Engineer: A tryptophan on one of the target's helices has much of the starting antibody's light chain gathered around it. The target is a KTSC domain-containing protein from a marine sediment metagenome.

Its sequence is: MTIKEFEIQYALGSLSEYTKDQLAYDSDTSKGILIILSTDKNYSIRYRVAGNFNTPKEVLTKLSVDKDWYVKWRAIRHMSGDLNK

The starting Fv is: VH: DVQLQESGPSLVKPSQTLSLTCSVTGDSIRFNFWSWIRKFPGNRLEYMGYVHHSDDIEYNPSLKSRISITRDTSKNQYYLDLNSVTTEDTATYYCANQSKDYWGQGTLVTVSA VL: DIVLTQSPATLSVTPGNSVSLSCRASQSVLTFVHWYQQKSHESPRLLIKAGSTRESGIPSRFSGSGSGTDFTLSINSVETEDFGMYFCQQVYYLPWTFGGGTKLEIK

The predicted pose of the binder on its target:
């Protein structure tokens, strides 16, 4: 899925929670898609972005102060090199 | 509204496997983390582990050789298997999602010969 | 494993007075401590998450503070419905661990 296709489908609300979860999980998902998903209203999607190794460092920094404690925890652990522990 | 309900035996013999089911309605177990927590006599709470995605499963190391947490997303259920139980495993078992503060009502499991 | 020590084990209070419950971690857990209330025959109820964030629907008389190793749950003007067990939980290092609890009872 291209970033342009993603942007259109995301703006239309036509992407299921399942599709967003899979995109946030996939190590091949583009940084552009991960940036957009990092602001999703569903904290479970933001949690997945915080755990993705392709997520830009700037995004992890924002997620490290996320309103949701679980997202924040995931981002801080990722930035600290403790994600897999 | 989200509801979690534990089900399984209330009595298990020593050396057997304790198997519990958590049935979830009102939310999908495919997302978020879903956990098992137990409360021993004397009010001590123990976090047993969770399942989130197949790659993000965590067990309490004290139980690691005996515990398995699995799920069936088509039934929206997740499961606890605790092998080789002893009387020290007698507790009230809760399924829970702590990020959303969802808890089942708890089920007392007694391990006795 | 991170050991959480809660004190006192039991706290007797007259309704209307204020109390503080202590939770001390064996090493720093940053701000990642949750506070739960559990009344008899009920499931635990989350009061405070990640050190100081009050859960939705929790009265403002409950507040959490602290970071690192020392954490406090404060209850201003205790009400009769507040009596029960209080547990802290650290959620930074795996496995996540609970304190031994403080029983809040009527004086």
């Amino acid at each position: 899925m291209t970033i342009k296709e993603f942007e259109i489908q995301y703006a239309l609300g036509s992407l299921s929670e399942y599709t967003k979860d899979q995109l946030a999980y996939d190590s091949d998902t583009s940084k552009g898609i991960l940036i957009i998903l990092s602001t999703d209203k569903n904290y479970s999607i933001r949690y997945r972005v915080a755990g993705n190794f392709n997520t830009p460092k700037e995004v992890l920094t924002k997620l490290s102060v996320d309103k949701d404690w679980y997202v924040k925890w995931r981002a801080i652990r990722h930035m600290s090199g403790d994600l897999n522990k | 509204d989200v509801q979690l309900q534990e089900s399984g035996p209330s009595l298990v013999k020593p050396s057997q496997t304790l198997s519990l089911t958590c049935s979830v309605t009102g939310d999908s177990i495919r997302f978020n983390f879903w956990s098992w927590i137990r409360k021993f006599p004397g009010n001590r709470l123990e976090y047993m582990g969770y399942v989130h995605h197949s790659d993000d499963i965590e067990y309490n190391p004290s139980l690691k050789s005996r515990i398995s947490i699995t799920r069936d997303t088509s039934k929206n259920q997740y499961y606890l298997d605790l092998n080789s139980v002893t009387t020290e495993d007698t507790a009230t078992y809760y399924c829970a999602n702590q990020s959303k503060d969802y808890w089942g009502q708890g089920t007392l499991v007694t391990v006795s010969a | 494993d991170i050991v959480l020590t809660q004190s006192p084990a039991t706290l007797s209070v007259t309704p209307g007075n204020s109390v503080s419950l202590s939770c001390r971690a064996s090493q720093s857990v940053l701000t990642f401590v949750h506070w739960y209330q559990q009344k008899s025959h009920e499931s635990p109820r989350l009061l405070i998450k990640a050190g100081s964030t009050r859960e939705s629907g929790i009265p403002s008389r409950f507040s959490g503070s602290g970071s690192g190793t020392d954490f406090t749950l404060s209850i201003n003007s205790v009400e009769t419905e507040d009596f029960g067990m209080y547990f802290c939980q650290q959620v930074y290092y795996l496995p996540w661990t609970f304190g031994g609890g403080t029983k809040l009872e009527i004086k």

How do they meet?

Analyst: All structures and binding effects here are computed predictions, not measurements. Numbering is sequential along each chain; HC and LC mark the antibody's heavy and light chains, and unmarked residues are the target's. That tryptophan, Trp69, and nearby Trp73 face the LC, while the HC covers a stretch rich in tyrosines.

Engineer: What happens with HC Asp56 to His, LC His34 to Tyr and LC Tyr92 to Phe?

Analyst: This mutant is far less likely to bind, by the model, and has no reliable pose. In the starting design, LC His34 rests against Trp69, LC Tyr92 against Trp73 and Arg77, and HC Asp56 only grazes the target. A bulkier tyrosine might crowd Trp69, but the substitutions cannot be separated.

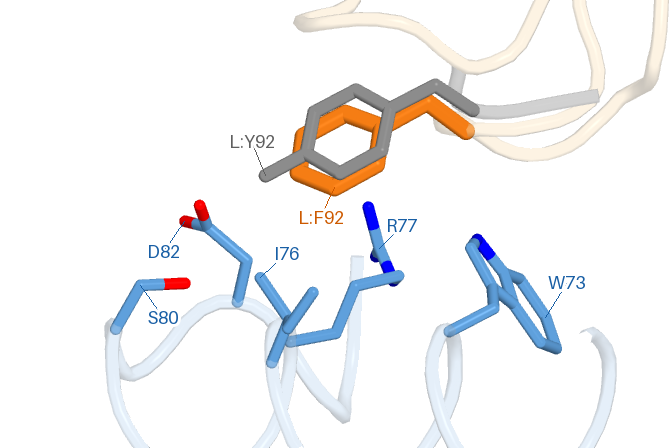
LC Tyr92 to Phe near Trp73, Ile76 and Arg77, with the old side chain gray, the new one orange and target residues blue. Throughout, dashed lines are the polar contacts of just the one model drawn; a bond that most other predictions lack is treated as absent in the text.

Engineer: And HC Tyr50 to Phe, HC Ser99 to Asp and LC Phe32 to Val?

Analyst: They are expected to hurt badly, leaving no dependable pose. HC Ser99, in CDR-H3, hydrogen-bonds to Tyr43, and an acid there may be repelled by nearby Asp68. Valine would cover less of Lys72, Trp73 and Ile76 than LC Phe32 does. HC Tyr50 has no lasting contact.

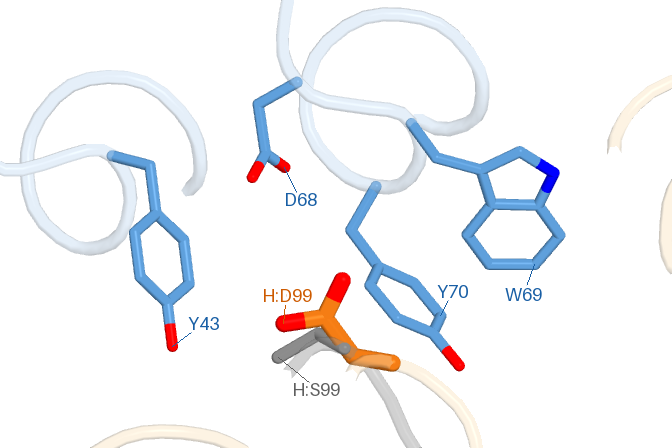
HC Ser99 to Asp, with Tyr43, Asp68, Trp69 and Tyr70.

Engineer: What about HC Phe31 to Tyr, LC Phe32 to Val and LC Tyr93 to Gln?

Analyst: Predicted binding becomes much less likely, and the complex cannot be placed with confidence. LC Tyr93 only brushes Arg77, so the better suspects are the lost LC ring and the hydroxyl added where HC Phe31 meets Glu17, Tyr18 and Asp21.

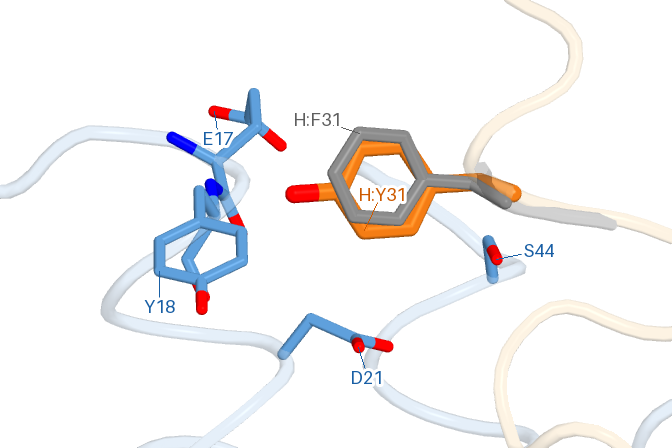
HC Phe31 to Tyr, laid onto the earlier design's pose, beside Glu17, Tyr18, Asp21 and Ser44.

Engineer: How do HC Asn32 to Lys and HC Ser99 to Lys fare?

Analyst: The pair is expected to help and becomes the current lead. Both old residues hydrogen-bond to Tyr43, and those bonds go. HC Lys32 makes little contact, but HC Lys99 lies along Tyr43, Trp69 and Tyr70 and forms a salt bridge with Asp68. A long hydrocarbon stem with a positive tip plausibly suits rings beside an acid, though neither lysine is tested alone.

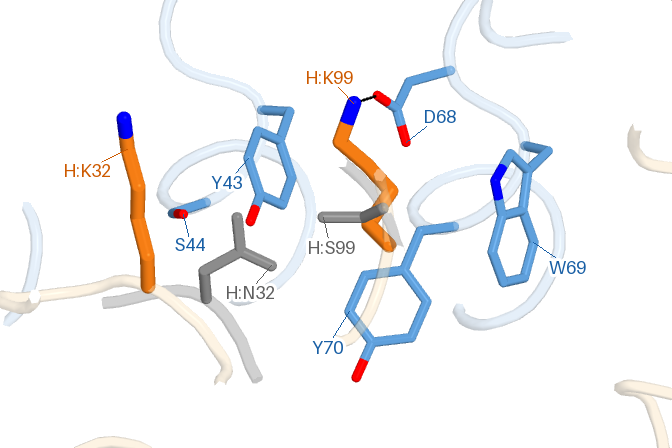
HC Ser99 to Lys and HC Asn32 to Lys, with Tyr43, Ser44, Asp68, Trp69 and Tyr70.

Engineer: From there, what of HC Lys99 to Asn with LC Phe32 to Asp?

Analyst: The model finds this much less likely to bind than the current lead, with no trustworthy pose. Asparagine cannot keep the salt bridge to Asp68, and aspartate puts a charge where a ring covers Trp73 and Ile76. Either could be costly.

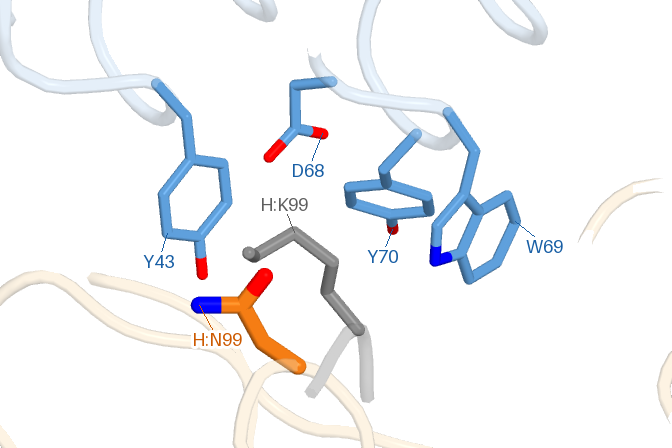
HC Lys99 to Asn, laid onto the earlier design's pose, near Tyr43, Asp68, Trp69 and Tyr70.

Engineer: Suppose we take HC Lys99 to His, LC Tyr92 to Phe and LC Tyr93 to Asp?

Analyst: That is expected to hurt greatly. Histidine still touches the same rings, but offers Asp68 a hydrogen bond in place of the salt bridge. LC Phe92 keeps its backbone bonds but loses its packing on Trp73 and Arg77. A new salt bridge from LC Asp93 to Arg77 apparently does not compensate.

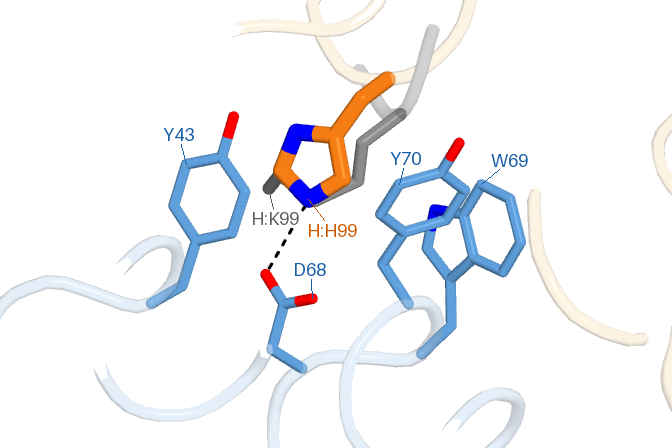
HC Lys99 to His among Tyr43, Asp68, Trp69 and Tyr70.

Engineer: And HC Phe33 to Pro with LC Tyr92 to Phe?

Analyst: Predicted binding is about the same, so neither is kept. Proline, in CDR-H1, retains Tyr70 but loses Tyr47. LC Phe92 preserves the contacts with Trp73 and Arg77 and adds Ile76, suggesting that the tyrosine hydroxyl is dispensable.

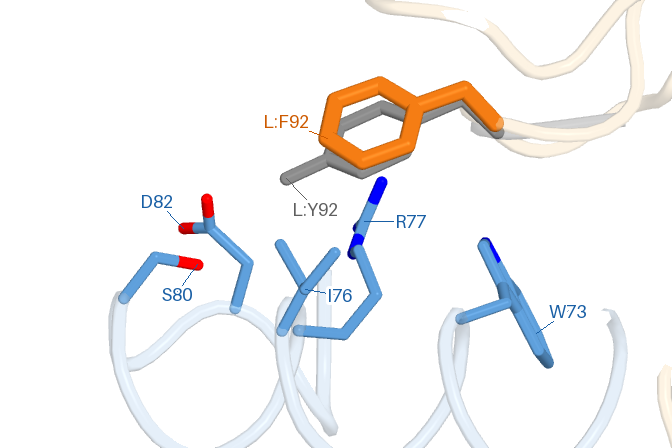
LC Tyr92 to Phe beside Trp73, Ile76 and Arg77.

Engineer: What comes of HC Glu58 to Tyr, HC Lys99 to Ser and LC Thr31 to Asn?

Analyst: Binding is far less likely, by the model. HC 58 and LC 31 have no stable contact before or after. Serine hydrogen-bonds to Asp68 and touches Tyr70, but gives up the salt bridge, Tyr43 and Trp69. LC Lys49 and LC Ala50 also leave Trp69. This points toward a need for length and charge at HC 99.

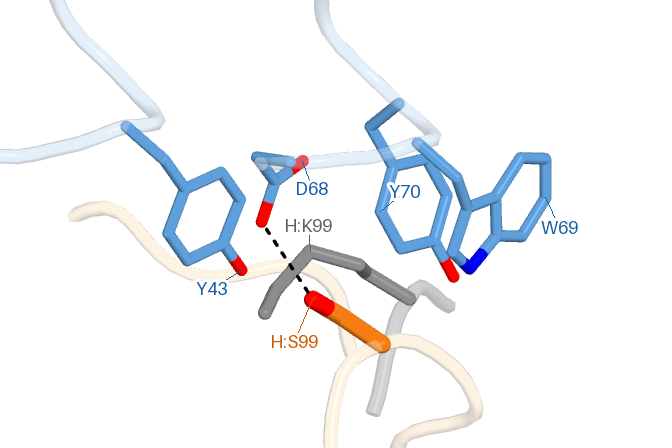
HC Lys99 to Ser, with Tyr43, Asp68, Trp69 and Tyr70.

Engineer: How about HC Phe33 to Ile and HC Gln98 to Ser?

Analyst: These are expected to hurt. Isoleucine keeps the contacts with Tyr47 and Tyr70, but the short serine hardly reaches Tyr70, where glutamine packs. Neighbouring HC Lys99 loses Trp69 and Tyr70, so the cost may lie in how CDR-H3 sits.

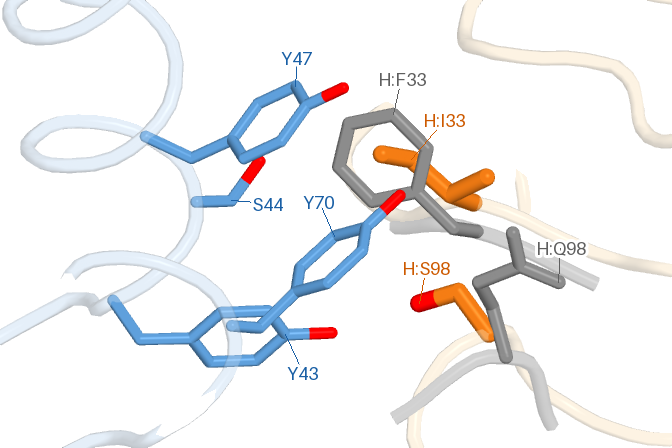
HC Phe33 to Ile and HC Gln98 to Ser, near Tyr43, Ser44, Tyr47 and Tyr70.

Engineer: And HC His52 to Asn with HC Gln98 to Trp?

Analyst: The mutant is less likely to bind in the prediction. HC His52, in CDR-H2, packs against Arg48 and hydrogen-bonds to it, whereas asparagine only skims it. Tryptophan keeps Tyr70 without finding another partner, and HC Lys99 again slips off Trp69.

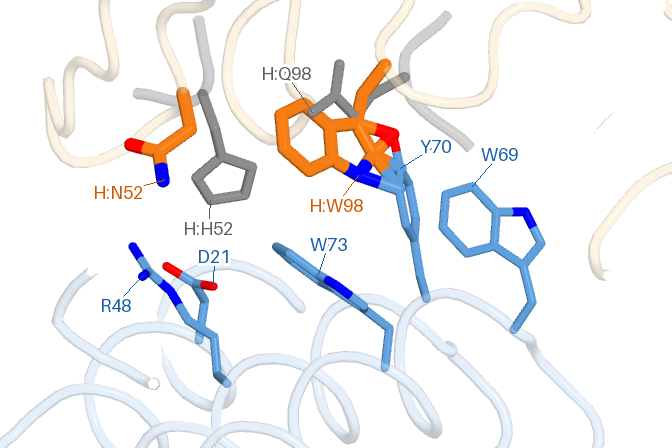
HC Gln98 to Trp and HC His52 to Asn, with Arg48, Trp69, Tyr70 and Trp73.

Engineer: What do HC Phe33 to Trp, HC Asp56 to His and LC Tyr92 to Arg do?

Analyst: They are expected to hurt severely, and no convincing pose emerges. The current lead's HC Asp56 forms a salt bridge with Arg48, which this change would remove. Arginine at LC 92 would face the like charge of Arg77, and tryptophan may crowd Tyr47 and Tyr70.

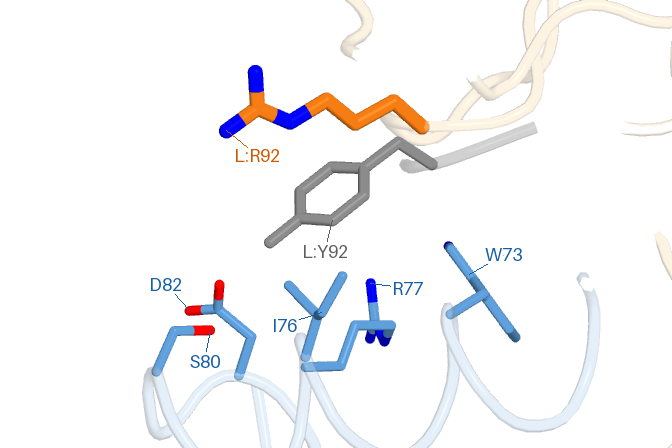
LC Tyr92 to Arg near Trp73, Ile76 and Arg77.

Engineer: What about HC Phe31 to Trp, HC Asp56 to Val and LC Tyr92 to Val?

Analyst: By the model, binding is much less likely, with the pose uncertain. The acid facing Arg48 is removed, the ring against Trp73 and Arg77 disappears, and a larger ring must fit beside Tyr18. Their shares are unknown.

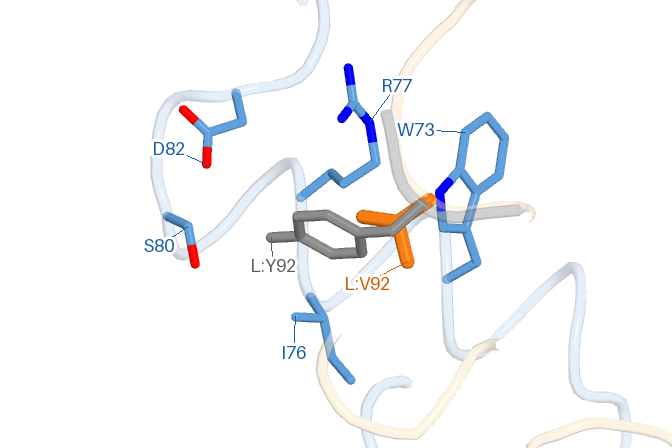
LC Tyr92 to Val, laid onto the earlier design's pose, beside Trp73, Ile76 and Arg77.

Engineer: And HC Ser28 to Asn, HC Phe33 to Asp and HC His53 to Lys?

Analyst: This mutant is more likely to bind, by the model, and takes over as the current lead. HC Asp33 trades ring packing for a salt bridge with Arg48 and a hydrogen bond to Tyr70. HC Lys53 settles against Tyr25, where histidine made only glancing contacts nearby. HC 28 stays clear of the target. Matching charge to Arg48 is a plausible contributor, but is not isolated.

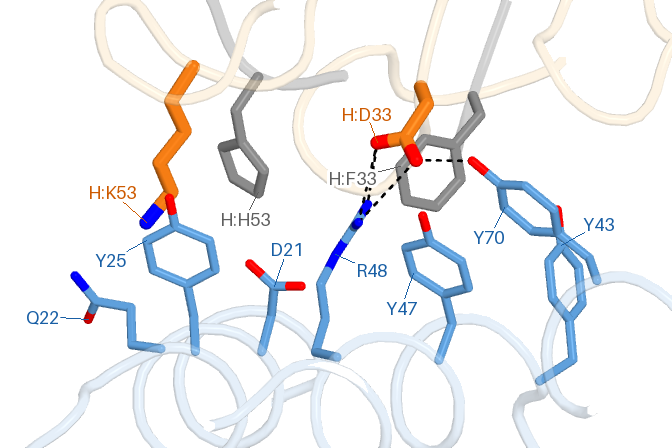
HC Phe33 to Asp and HC His53 to Lys, with Tyr25, Tyr47, Arg48 and Tyr70.

Engineer: How do HC Ser54 to Gly, LC Thr31 to Asp and LC Tyr92 to Phe compare?

Analyst: They are expected to make little difference, and the current lead stays. LC Asp31 gains a salt bridge with Lys72, while HC Asp56 loses Tyr25. LC Phe92 matches the tyrosine's contacts, and HC 54 has none. An added salt bridge need not improve a prediction.

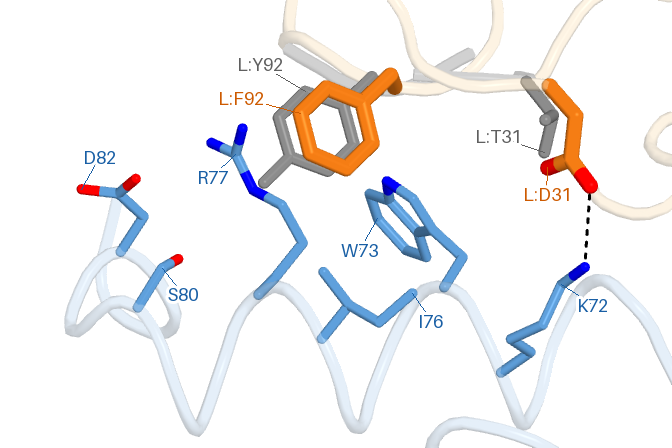
LC Tyr92 to Phe and LC Thr31 to Asp, near Lys72, Trp73, Ile76 and Arg77.

Engineer: What if HC Asn28 goes to Ser, HC Lys53 to His and HC Lys99 to Arg?

Analyst: That combination is expected to hurt. Arginine reproduces the lysine's packing and its salt bridge with Asp68, while HC 28 remains out of contact. The visible loss is Tyr25, which HC His53 no longer covers, though arginine's bulkier tip could also matter.

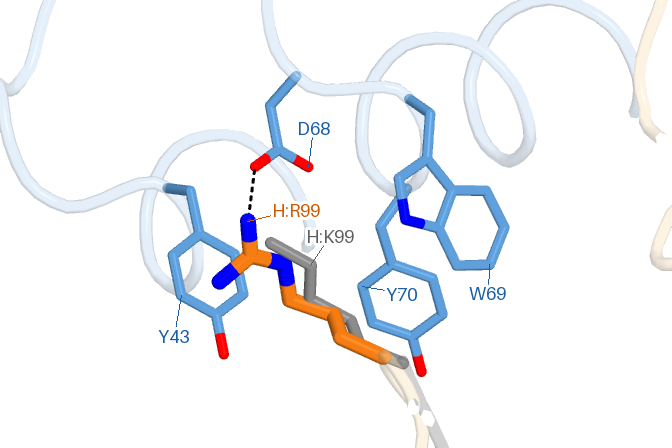
HC Lys99 to Arg among Tyr43, Asp68, Trp69 and Tyr70.

Engineer: And HC Phe31 to Tyr with LC Trp96 to Lys?

Analyst: Predicted binding is far less likely. HC Tyr31 keeps Tyr18 but loses Glu17, Asp21 and the backbone bond to Arg48. LC Trp96, in CDR-L3, packs against Trp69 and Trp73, and lysine holds neither. Both ends of the interface appear to loosen.

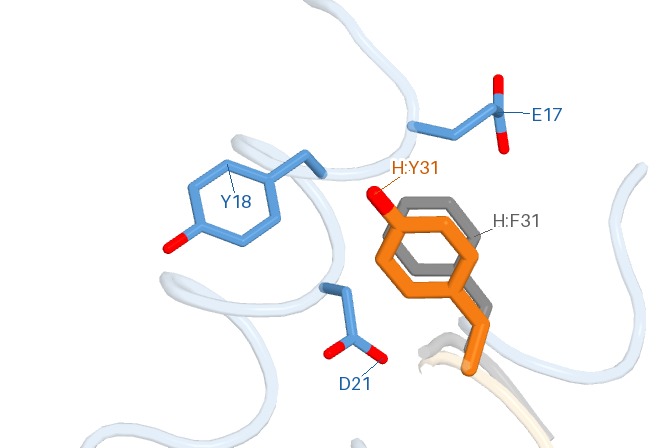
HC Phe31 to Tyr beside Glu17, Tyr18 and Asp21.

Engineer: What about HC Glu58 to Phe, HC Lys100 to Gly and LC Tyr92 to Phe?

Analyst: These are expected to help, giving a new current lead. Neither HC position touches the target steadily, before or after. LC Phe92 keeps its packing but loses the backbone bond to Arg77. Elsewhere, HC Asp56 gains a salt bridge with Arg48, HC His52 meets Tyr25 and LC Leu30 meets Ile76. The substituted residues' own contacts do not explain the gain; the loops may shift.

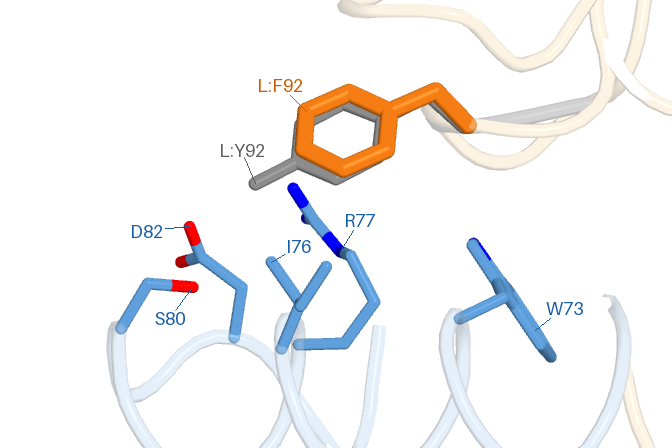
LC Tyr92 to Phe, with Trp73, Ile76 and Arg77.

Engineer: And HC Phe31 to Leu, HC Phe58 to Leu and LC Val91 to Leu?

Analyst: The model makes this less likely to bind. HC Leu31 loses Asp21, and its backbone bond moves from Arg48 to Ser44. HC Asp56 also loses its salt bridge with Arg48. HC Leu58 picks up Asn84, and LC Leu91 keeps valine's contacts with Trp69 and Trp73. A weaker hold on Arg48 may be the cost.

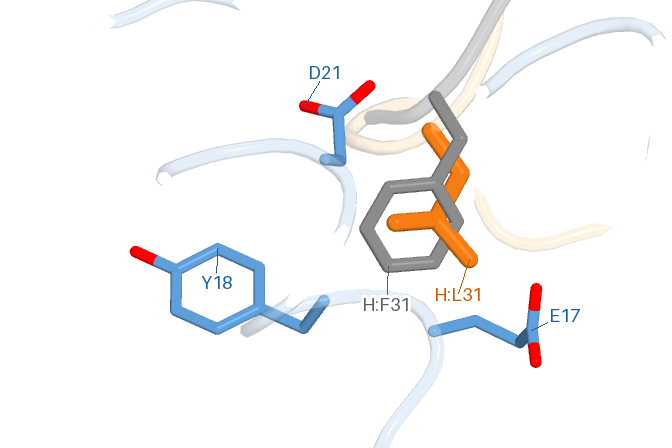
HC Phe31 to Leu beside Glu17, Tyr18 and Asp21.

Engineer: Which design comes out best overall?

Analyst: The one carrying HC Asn28, Lys32, Asp33, Lys53, Phe58, Lys99 and Gly100, plus LC Phe92. It is predicted to be far more likely to bind than the start, with a confidently modelled interface.

Its sequence is: VH: DVQLQESGPSLVKPSQTLSLTCSVTGDNIRFKDWSWIRKFPGNRLEYMGYVHKSDDIFYNPSLKSRISITRDTSKNQYYLDLNSVTTEDTATYYCANQKGDYWGQGTLVTVSA VL: DIVLTQSPATLSVTPGNSVSLSCRASQSVLTFVHWYQQKSHESPRLLIKAGSTRESGIPSRFSGSGSGTDFTLSINSVETEDFGMYFCQQVFYLPWTFGGGTKLEIK

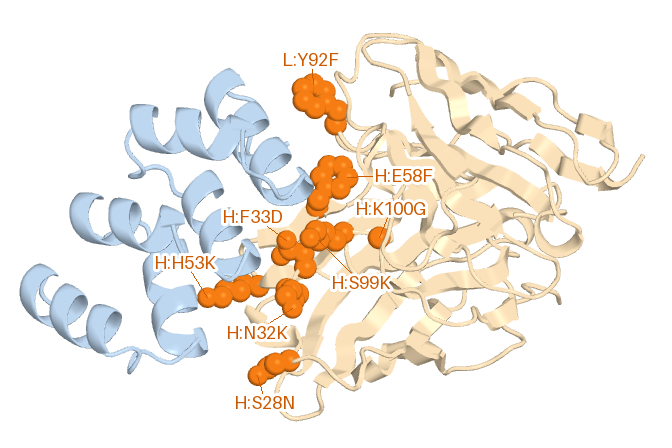
The whole final complex, with the target pale blue, the binder pale orange and side chains that differ from the start as orange spheres.

Engineer: So what does this target want from a binder?

Analyst: The predictions favor covering its exposed rings while pairing the charges beside them. HC Lys99 spans Tyr43, Trp69 and Tyr70 to reach Asp68, alongside HC Gln98. Arg48 suits acids at HC 33 and 56, with HC His52 close by, and HC Lys53 lies on Tyr25. Phenylalanine is favored at HC 31, against Tyr18. Around Trp69, Trp73 and Ile76, the preference is for aromatics: LC Phe32, LC Trp96, and phenylalanine or tyrosine at LC 92.

The predictions argue against short or acidic residues at HC 99, removing the acid at HC 56, replacing HC Phe31, and exchanging those LC rings for small or charged side chains. Every mutant combines substitutions, so each of these preferences remains an inference.